# Side-chain substitutions in a minibinder for a UPF0122 protein

The target was UPF0122 protein STABA_v1c08540, from Entomoplasmatales: MSNINKNEEISSLYDYYKELLTEKQKEYFELYYFEDLTFQEIGEQLGISKNAVFDSINKTINNLKDFENKLHIKEKNDFIKQQIDNFKESKINIEVLIRNIEEEI

The starting design was a minibinder of 91 residues: SNETRVARIIRKFEAEYRYLLREVARLRDAARRGAPNPDERRQIARRLQKQADFVAALIRRFKKLLALTRENRRARARGGGSEEAISAPFR

Predicted structure:
Amino acid sequence: MSNINKNEEISSLYDYYKELLTEKQKEYFELYYFEDLTFQEIGEQLGISKNAVFDSINKTINNLKDFENKLHIKEKNDFIKQQIDNFKESKINIEVLIRNIEEEI
Amino acid sequence: SNETRVARIIRKFEAEYRYLLREVARLRDAARRGAPNPDERRQIARRLQKQADFVAALIRRFKKLLALTRENRRARARGGGSEEAISAPFR
Repeated sequence: MSNINKNEEISSLYDYYKELLTEKQKEYFELYYFEDLTFQEIGEQLGISKNAVFDSINKTINNLKDFENKLHIKEKNDFIKQQIDNFKESKINIEVLIRNIEEEI
Repeated sequence: SNETRVARIIRKFEAEYRYLLREVARLRDAARRGAPNPDERRQIARRLQKQADFVAALIRRFKKLLALTRENRRARARGGGSEEAISAPFR
């Protein structure tokens, strides 16, 4: 059974698309990613096998990636937010902000 | 000029906002008329509505930026103006 890489990108996809998931998918994902329970601990808590937990979380990750591939909301919003933050922090000036936003949209 | 370019950005966001609202309406209407997967259509519409709200917030912030670039230009014509004021709409 393969380990699932916990990374910030998957957590961010969840924040963007969680309302498109079932309640069961959200529960298992949050226990793993936010409560830091192992698959074994989640299975013990919910009375299911760790393999069933792994399968559910992996399916959820694939669904999140599919939503982003169809909607592209995260990519666009993250870029715009980062440019605004860079401007606020004086990392770029107003002309660079304007150019980068123009090119994205 | 920066003023002209910011105004163009606002217009592009306004067009996107209108597109998103039309898509939300289309999905909700299809669900009401009995198109397949009505709950899925409503869920997608809710997500697109959140995107429309985000774009609306961007429009408001860039409109404030536009007003400040106009005021800075007028103030510079009189011998004043401040770079720090330009970032205020995004705080």

The site was largely helical, and the binder met it with three helices of its own. Helix 1 lay against target Ile98, Ile101, Glu102 and Ile105. Helix 2 ran from target Tyr16 and Glu19 past Ile73, Asn77 and Ile80 to Ile94, while helix 3 covered the area around target Phe87. All structures and effects on binding described here were computed, not measured.

Each candidate was built on, and compared with, the best design so far, which we will call the working design.

## 1. Phe90Leu

With Phe90Leu, in helix 3, predicted affinity fell sharply. The phenylalanine had rested against target Ile84, Phe87 and Lys88, with a backbone hydrogen bond to Lys88, whereas the variant could not be placed reliably. Leucine is also hydrophobic, so the ring's size or flat shape probably mattered.

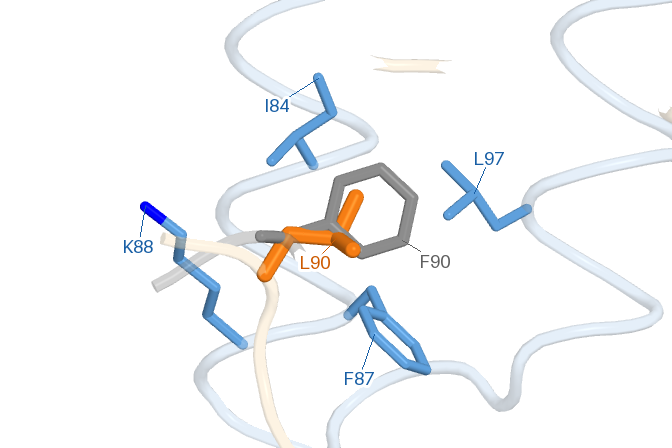
Phe90Leu is shown with the old side chain in gray, the new one in orange, and target Ile84, Phe87, Lys88 and Leu97 in blue. Dashes in these pictures mark polar contacts in a single prediction; the discussion ignores those that don't recur across predictions.

## 2. Arg5Ala

Predicted affinity fell steeply with Arg5Ala, in helix 1. The arginine had lain along target Ile98 and formed a salt bridge with Glu102, but alanine only grazed them. The binder also shifted, and distant helix 3 lost contacts, including that of Phe90 with target Ile84. This suggested that Arg5 helped position the whole binder.

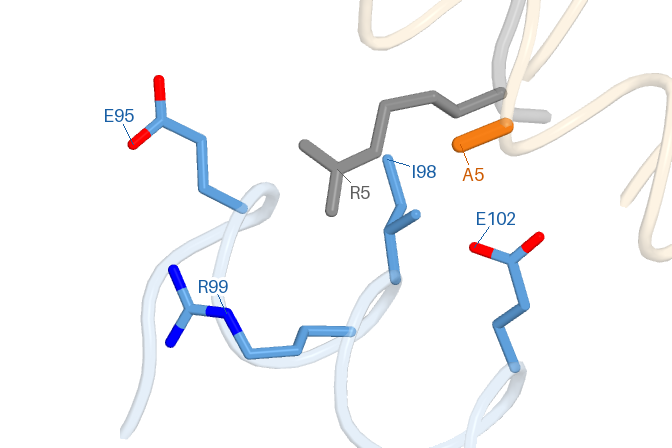
Arg5Ala is shown beside target Glu95, Ile98, Arg99 and Glu102.

## 3. Ile86Val

Ile86Val removed a single carbon from helix 3, and predicted affinity fell a long way. Isoleucine had touched target Phe87 and Ile94; with valine, no dependable complex emerged. The extra reach may have been needed to cover this hydrophobic patch.

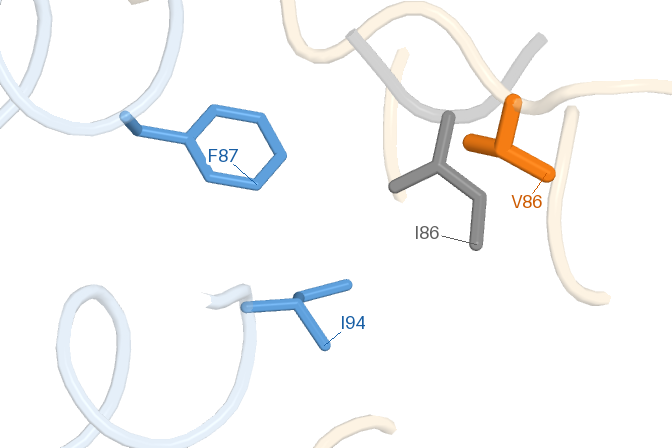
Ile86Val is overlaid on the earlier pose, with target Phe87 and Ile94.

## 4. Gln43Asp

In helix 2, Gln43Asp brought a large fall in predicted affinity. Glutamine had only brushed target Glu19 and Leu20, and the variant's placement was uncertain. With so little packing to lose, repulsion between the new carboxylate and Glu19 was a plausible cause.

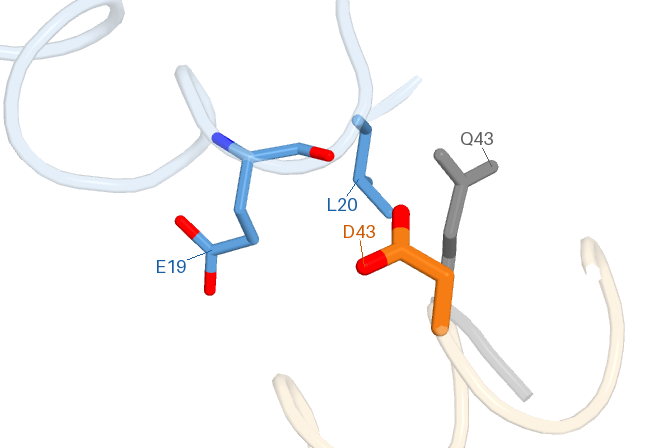
Gln43Asp is overlaid on the earlier pose, near target Glu19 and Leu20.

## 5. Arg47Lys

Arg47Lys, one turn along helix 2, made predicted affinity fall heavily. Arginine had contacted target Tyr16 and Ile73 and hydrogen-bonded to the Tyr16 backbone. The lysine candidate had no trustworthy binding arrangement. Positive charge alone was apparently no substitute for arginine's broad, flat, hydrogen-bonding tip.

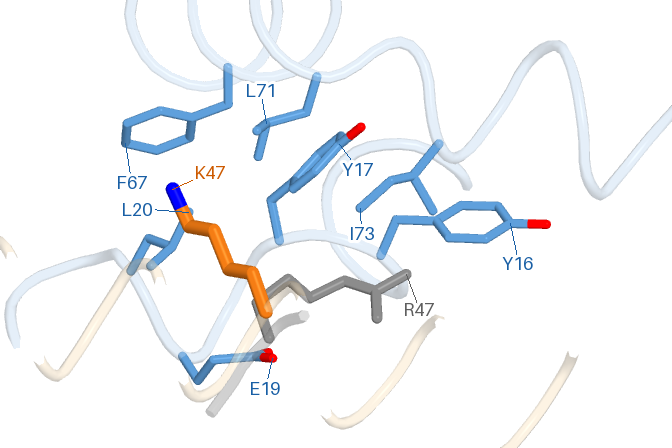
Arg47Lys is laid onto the earlier pose, among target residues including Tyr16, Leu20 and Ile73.

## 6. Arg5Asp

Back in helix 1, predicted affinity fell sharply with Arg5Asp. The complex was too uncertain to interpret, but an acid now replaced the salt-bridge partner of target Glu102. Together with the alanine result, this pointed to a need for a long, positive side chain.

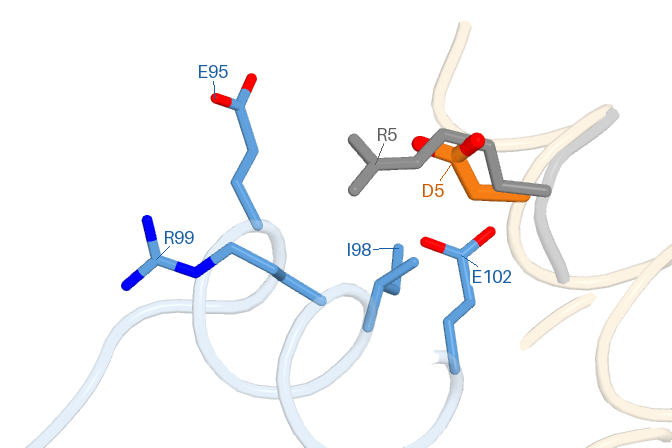
Arg5Asp is laid onto the earlier pose, beside target Glu95, Ile98, Arg99 and Glu102.

## 7. Asn2Lys

The Asn2Lys substitution, at the start of helix 1, sent predicted affinity far down. Asparagine had sat against target Ile98, and the lysine variant found no reliable position. The contacts did not explain so large a loss.

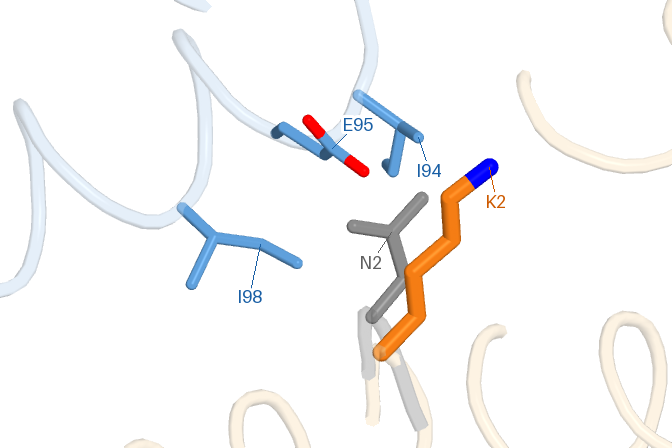
Asn2Lys appears with target Ile94, Glu95 and Ile98.

## 8. Phe62Leu

For Phe62Leu, in helix 2, predicted affinity fell greatly, leaving the starting sequence as the working design. The ring had made only glancing contact with target Ile84 and Ile101, and the variant could not be positioned with confidence. Perhaps the ring also supported the binder's own fold.

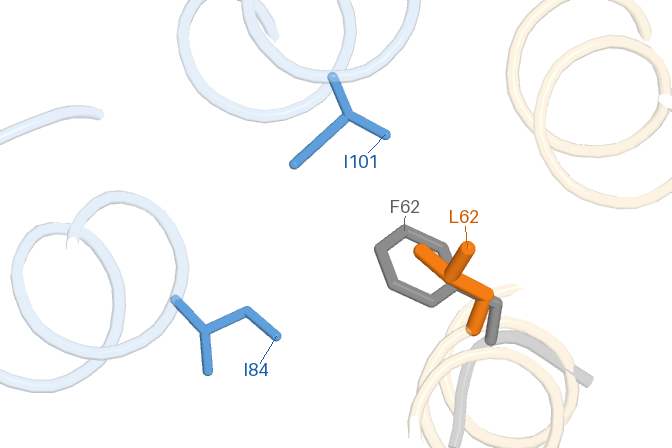
Phe62Leu is superimposed on the earlier pose, with target Ile84 and Ile101.

## 9. Gln43Arg

With Gln43Arg, predicted affinity rose, and this candidate became the working design. Arginine settled against target Leu20, which glutamine had scarcely reached, and binder Arg47 moved its packing from target Tyr16 to Leu20. The long side chain probably helped cover the leucine. Positive charge may also have suited nearby target Glu19, consistent with the aspartate result, although no salt bridge appeared.

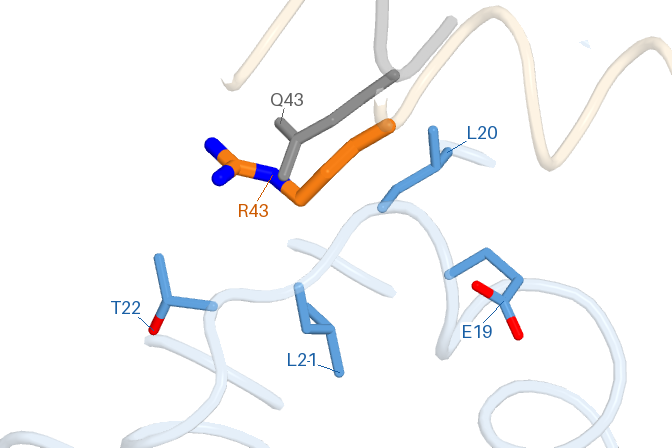
Gln43Arg appears with target Glu19, Leu20, Leu21 and Thr22.

## 10. Phe62Ala

Phe62Ala made predicted affinity fall far below that of the new working design. There the ring lay against target Ile101, while the alanine variant gave no credible complex. Both smaller replacements had now fared badly, suggesting that this space needed aromatic bulk.

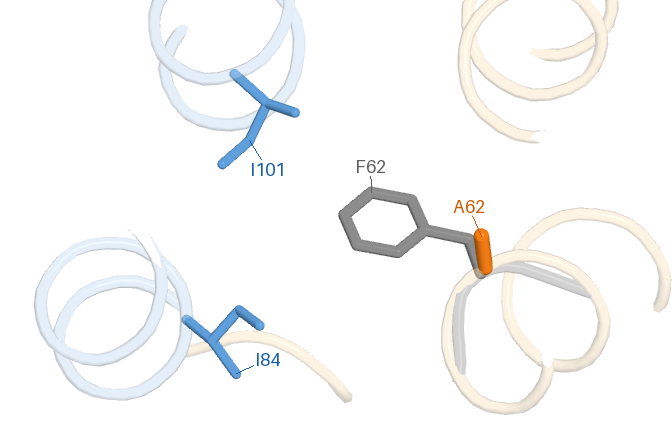
Phe62Ala is superimposed on the earlier pose, beside target Ile84 and Ile101.

## 11. Phe54His

Midway along helix 2, Phe54His produced a steep fall in predicted affinity. Phenylalanine had leaned on target Asn77 and Lys81; how the variant would sit remained unclear. Polar residues also offer surfaces for packing, such as lysine's carbon chain, and the smaller, more polar histidine may have covered them poorly.

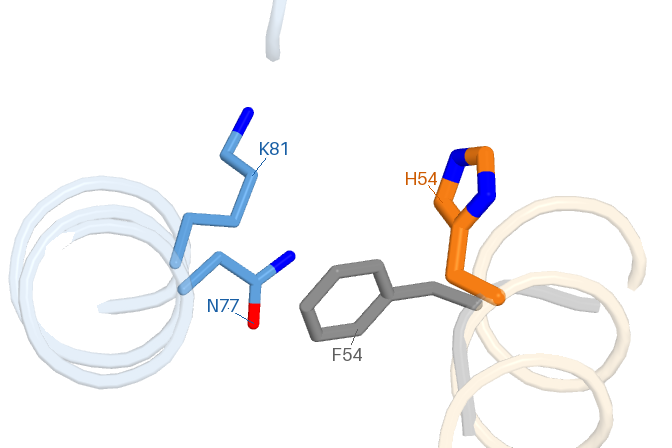
Phe54His is overlaid on the earlier pose, with target Asn77 and Lys81.

## 12. Arg47Phe

Predicted affinity rose with Arg47Phe, which joined Gln43Arg in the working design. The ring gave up arginine's hydrogen bond to the backbone of target Tyr16, kept contact with Leu20 and Ile73, and reached Tyr17 and Leu71. Elsewhere, binder Arg46 gained contact with target Glu19, binder Phe13 lost touch with target Ile101, and binder Glu16 lost its salt bridge to target Lys76. A better fit to the hydrophobic cluster seemingly outweighed the losses.

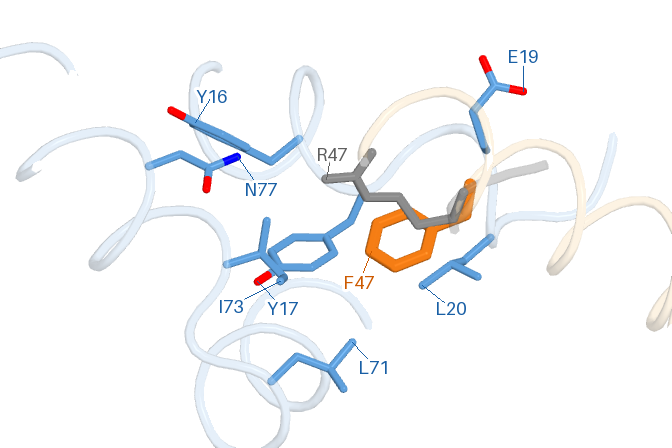
Arg47Phe is shown among target residues including Tyr16, Tyr17, Leu20, Leu71 and Ile73.

## 13. Ser87Val

Ser87Val, in helix 3, left predicted affinity about level and was not kept. Valine pressed against the target's Phe87, which serine had only skimmed. The added contact may have mattered little because other binder residues already covered that ring.

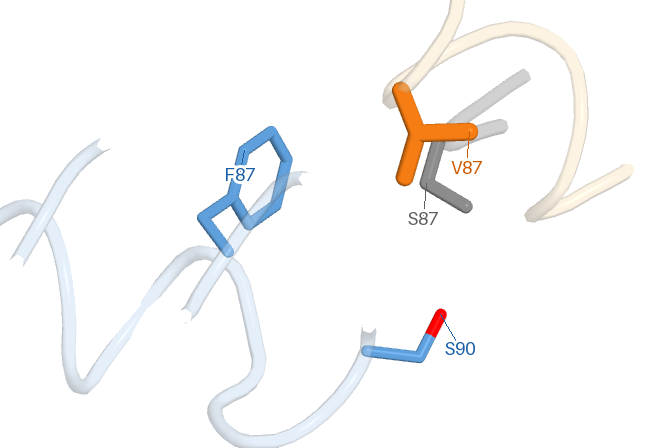
Binder substitution Ser87Val is shown with target Phe87 and Ser90.

## 14. Asn2Ile

Predicted affinity held roughly steady with Asn2Ile, so the working design stood. Isoleucine kept the contact with target Ile98 and added Ile94, while binder Arg5 gained a salt bridge to target Glu95. The position tolerated isoleucine far better than lysine, but extra contacts brought no clear advantage.

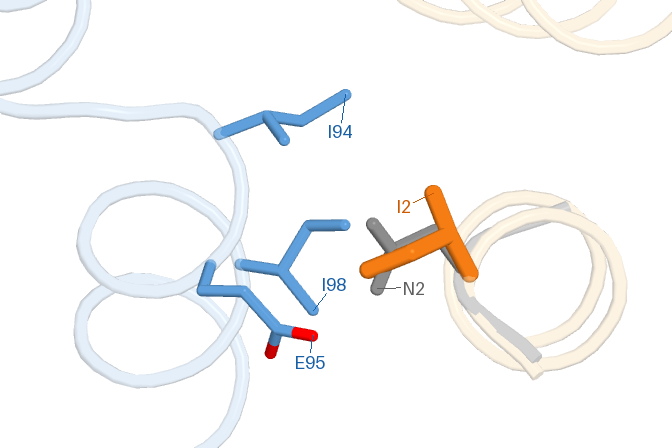
Asn2Ile is shown beside target Ile94, Glu95 and Ile98.

## 15. Phe47Val

With Phe47Val, predicted affinity fell, and phenylalanine stayed. Valine touched target Glu19 and Leu20 but no longer reached Tyr17, Leu71 or Ile73. Binder Arg43 and Arg46 lost their packing with target Thr22 and Glu19, respectively, and binder Lys50 traded a hydrogen bond to the backbone of target Asp15 for a salt bridge to Glu19. Valine was probably too short to span the cluster.

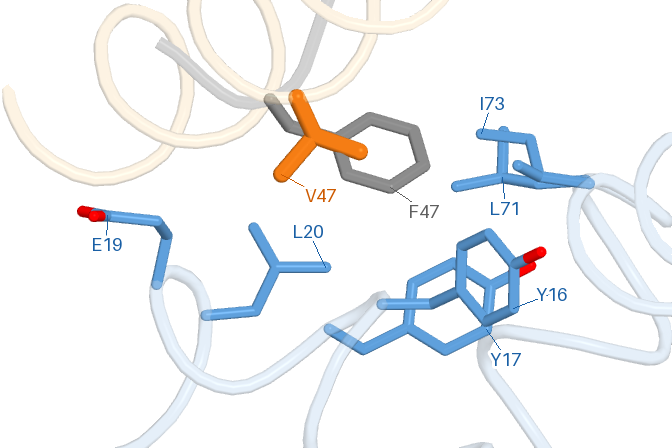
Phe47Val appears among target residues including Tyr17, Glu19, Leu20, Leu71 and Ile73.

## 16. Leu65Ile

Leu65Ile, in helix 2, left predicted affinity essentially unchanged and was not carried forward. Leucine had touched target Phe87 and Ile94, whereas isoleucine kept only Phe87. The position appeared to accept different branching in a hydrophobic side chain of equal size.

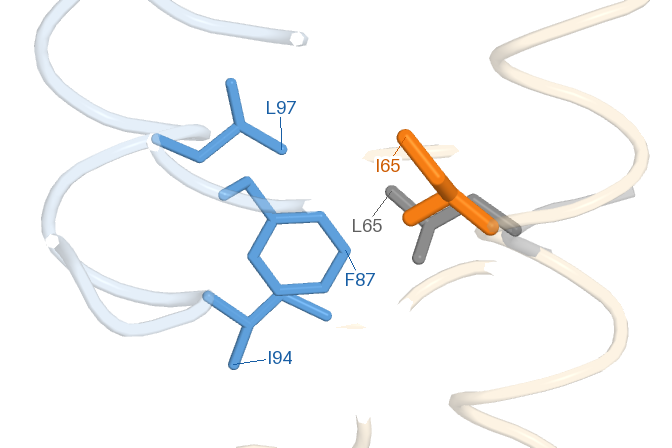
Leu65Ile appears with target Phe87, Ile94 and Leu97.

## What this target wants from a binder

The best design carried Gln43Arg/Arg47Phe, and its predicted affinity was far above the start's, with a confidently modelled interface. Its sequence was: SNETRVARIIRKFEAEYRYLLREVARLRDAARRGAPNPDERRRIARFLQKQADFVAALIRRFKKLLALTRENRRARARGGGSEEAISAPFR

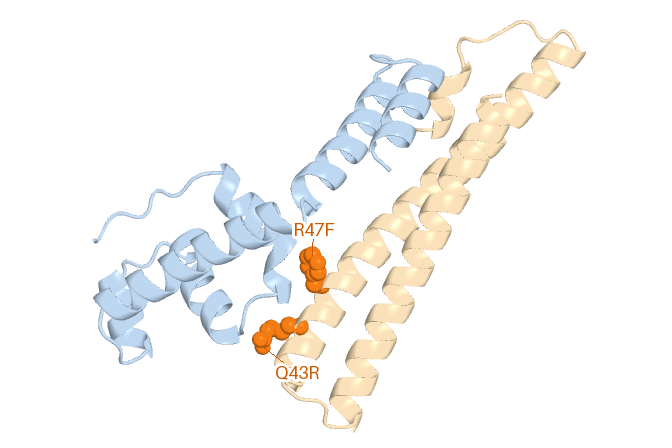
The whole final complex is shown with the target in pale blue, the binder in pale orange and the Gln43Arg/Arg47Phe side chains as orange spheres.

Along helix 2, the predictions favored a long, positive side chain at binder position 43, against target Leu20 and Thr22, and an aromatic ring at 47, spanning target Tyr17, Leu20, Leu71 and Ile73. They also favored keeping the binder's phenylalanines at 54, against target Asn77 and Lys81; at 62, by target Ile84 and Ile101; and at 90, over target Ile84, Phe87 and Lys88. Binder Arg5, paired with target Glu102, and binder Ile86 were likewise best left alone.

The predictions allowed some freedom, accepting isoleucine at binder positions 2 and 65 and valine at 87. They argued against acids at 5 or 43, near the target's glutamates, against lysine at 2 or 47, and against shrinking Arg5, Ile86 or any of those rings, even by a substitution that looked conservative.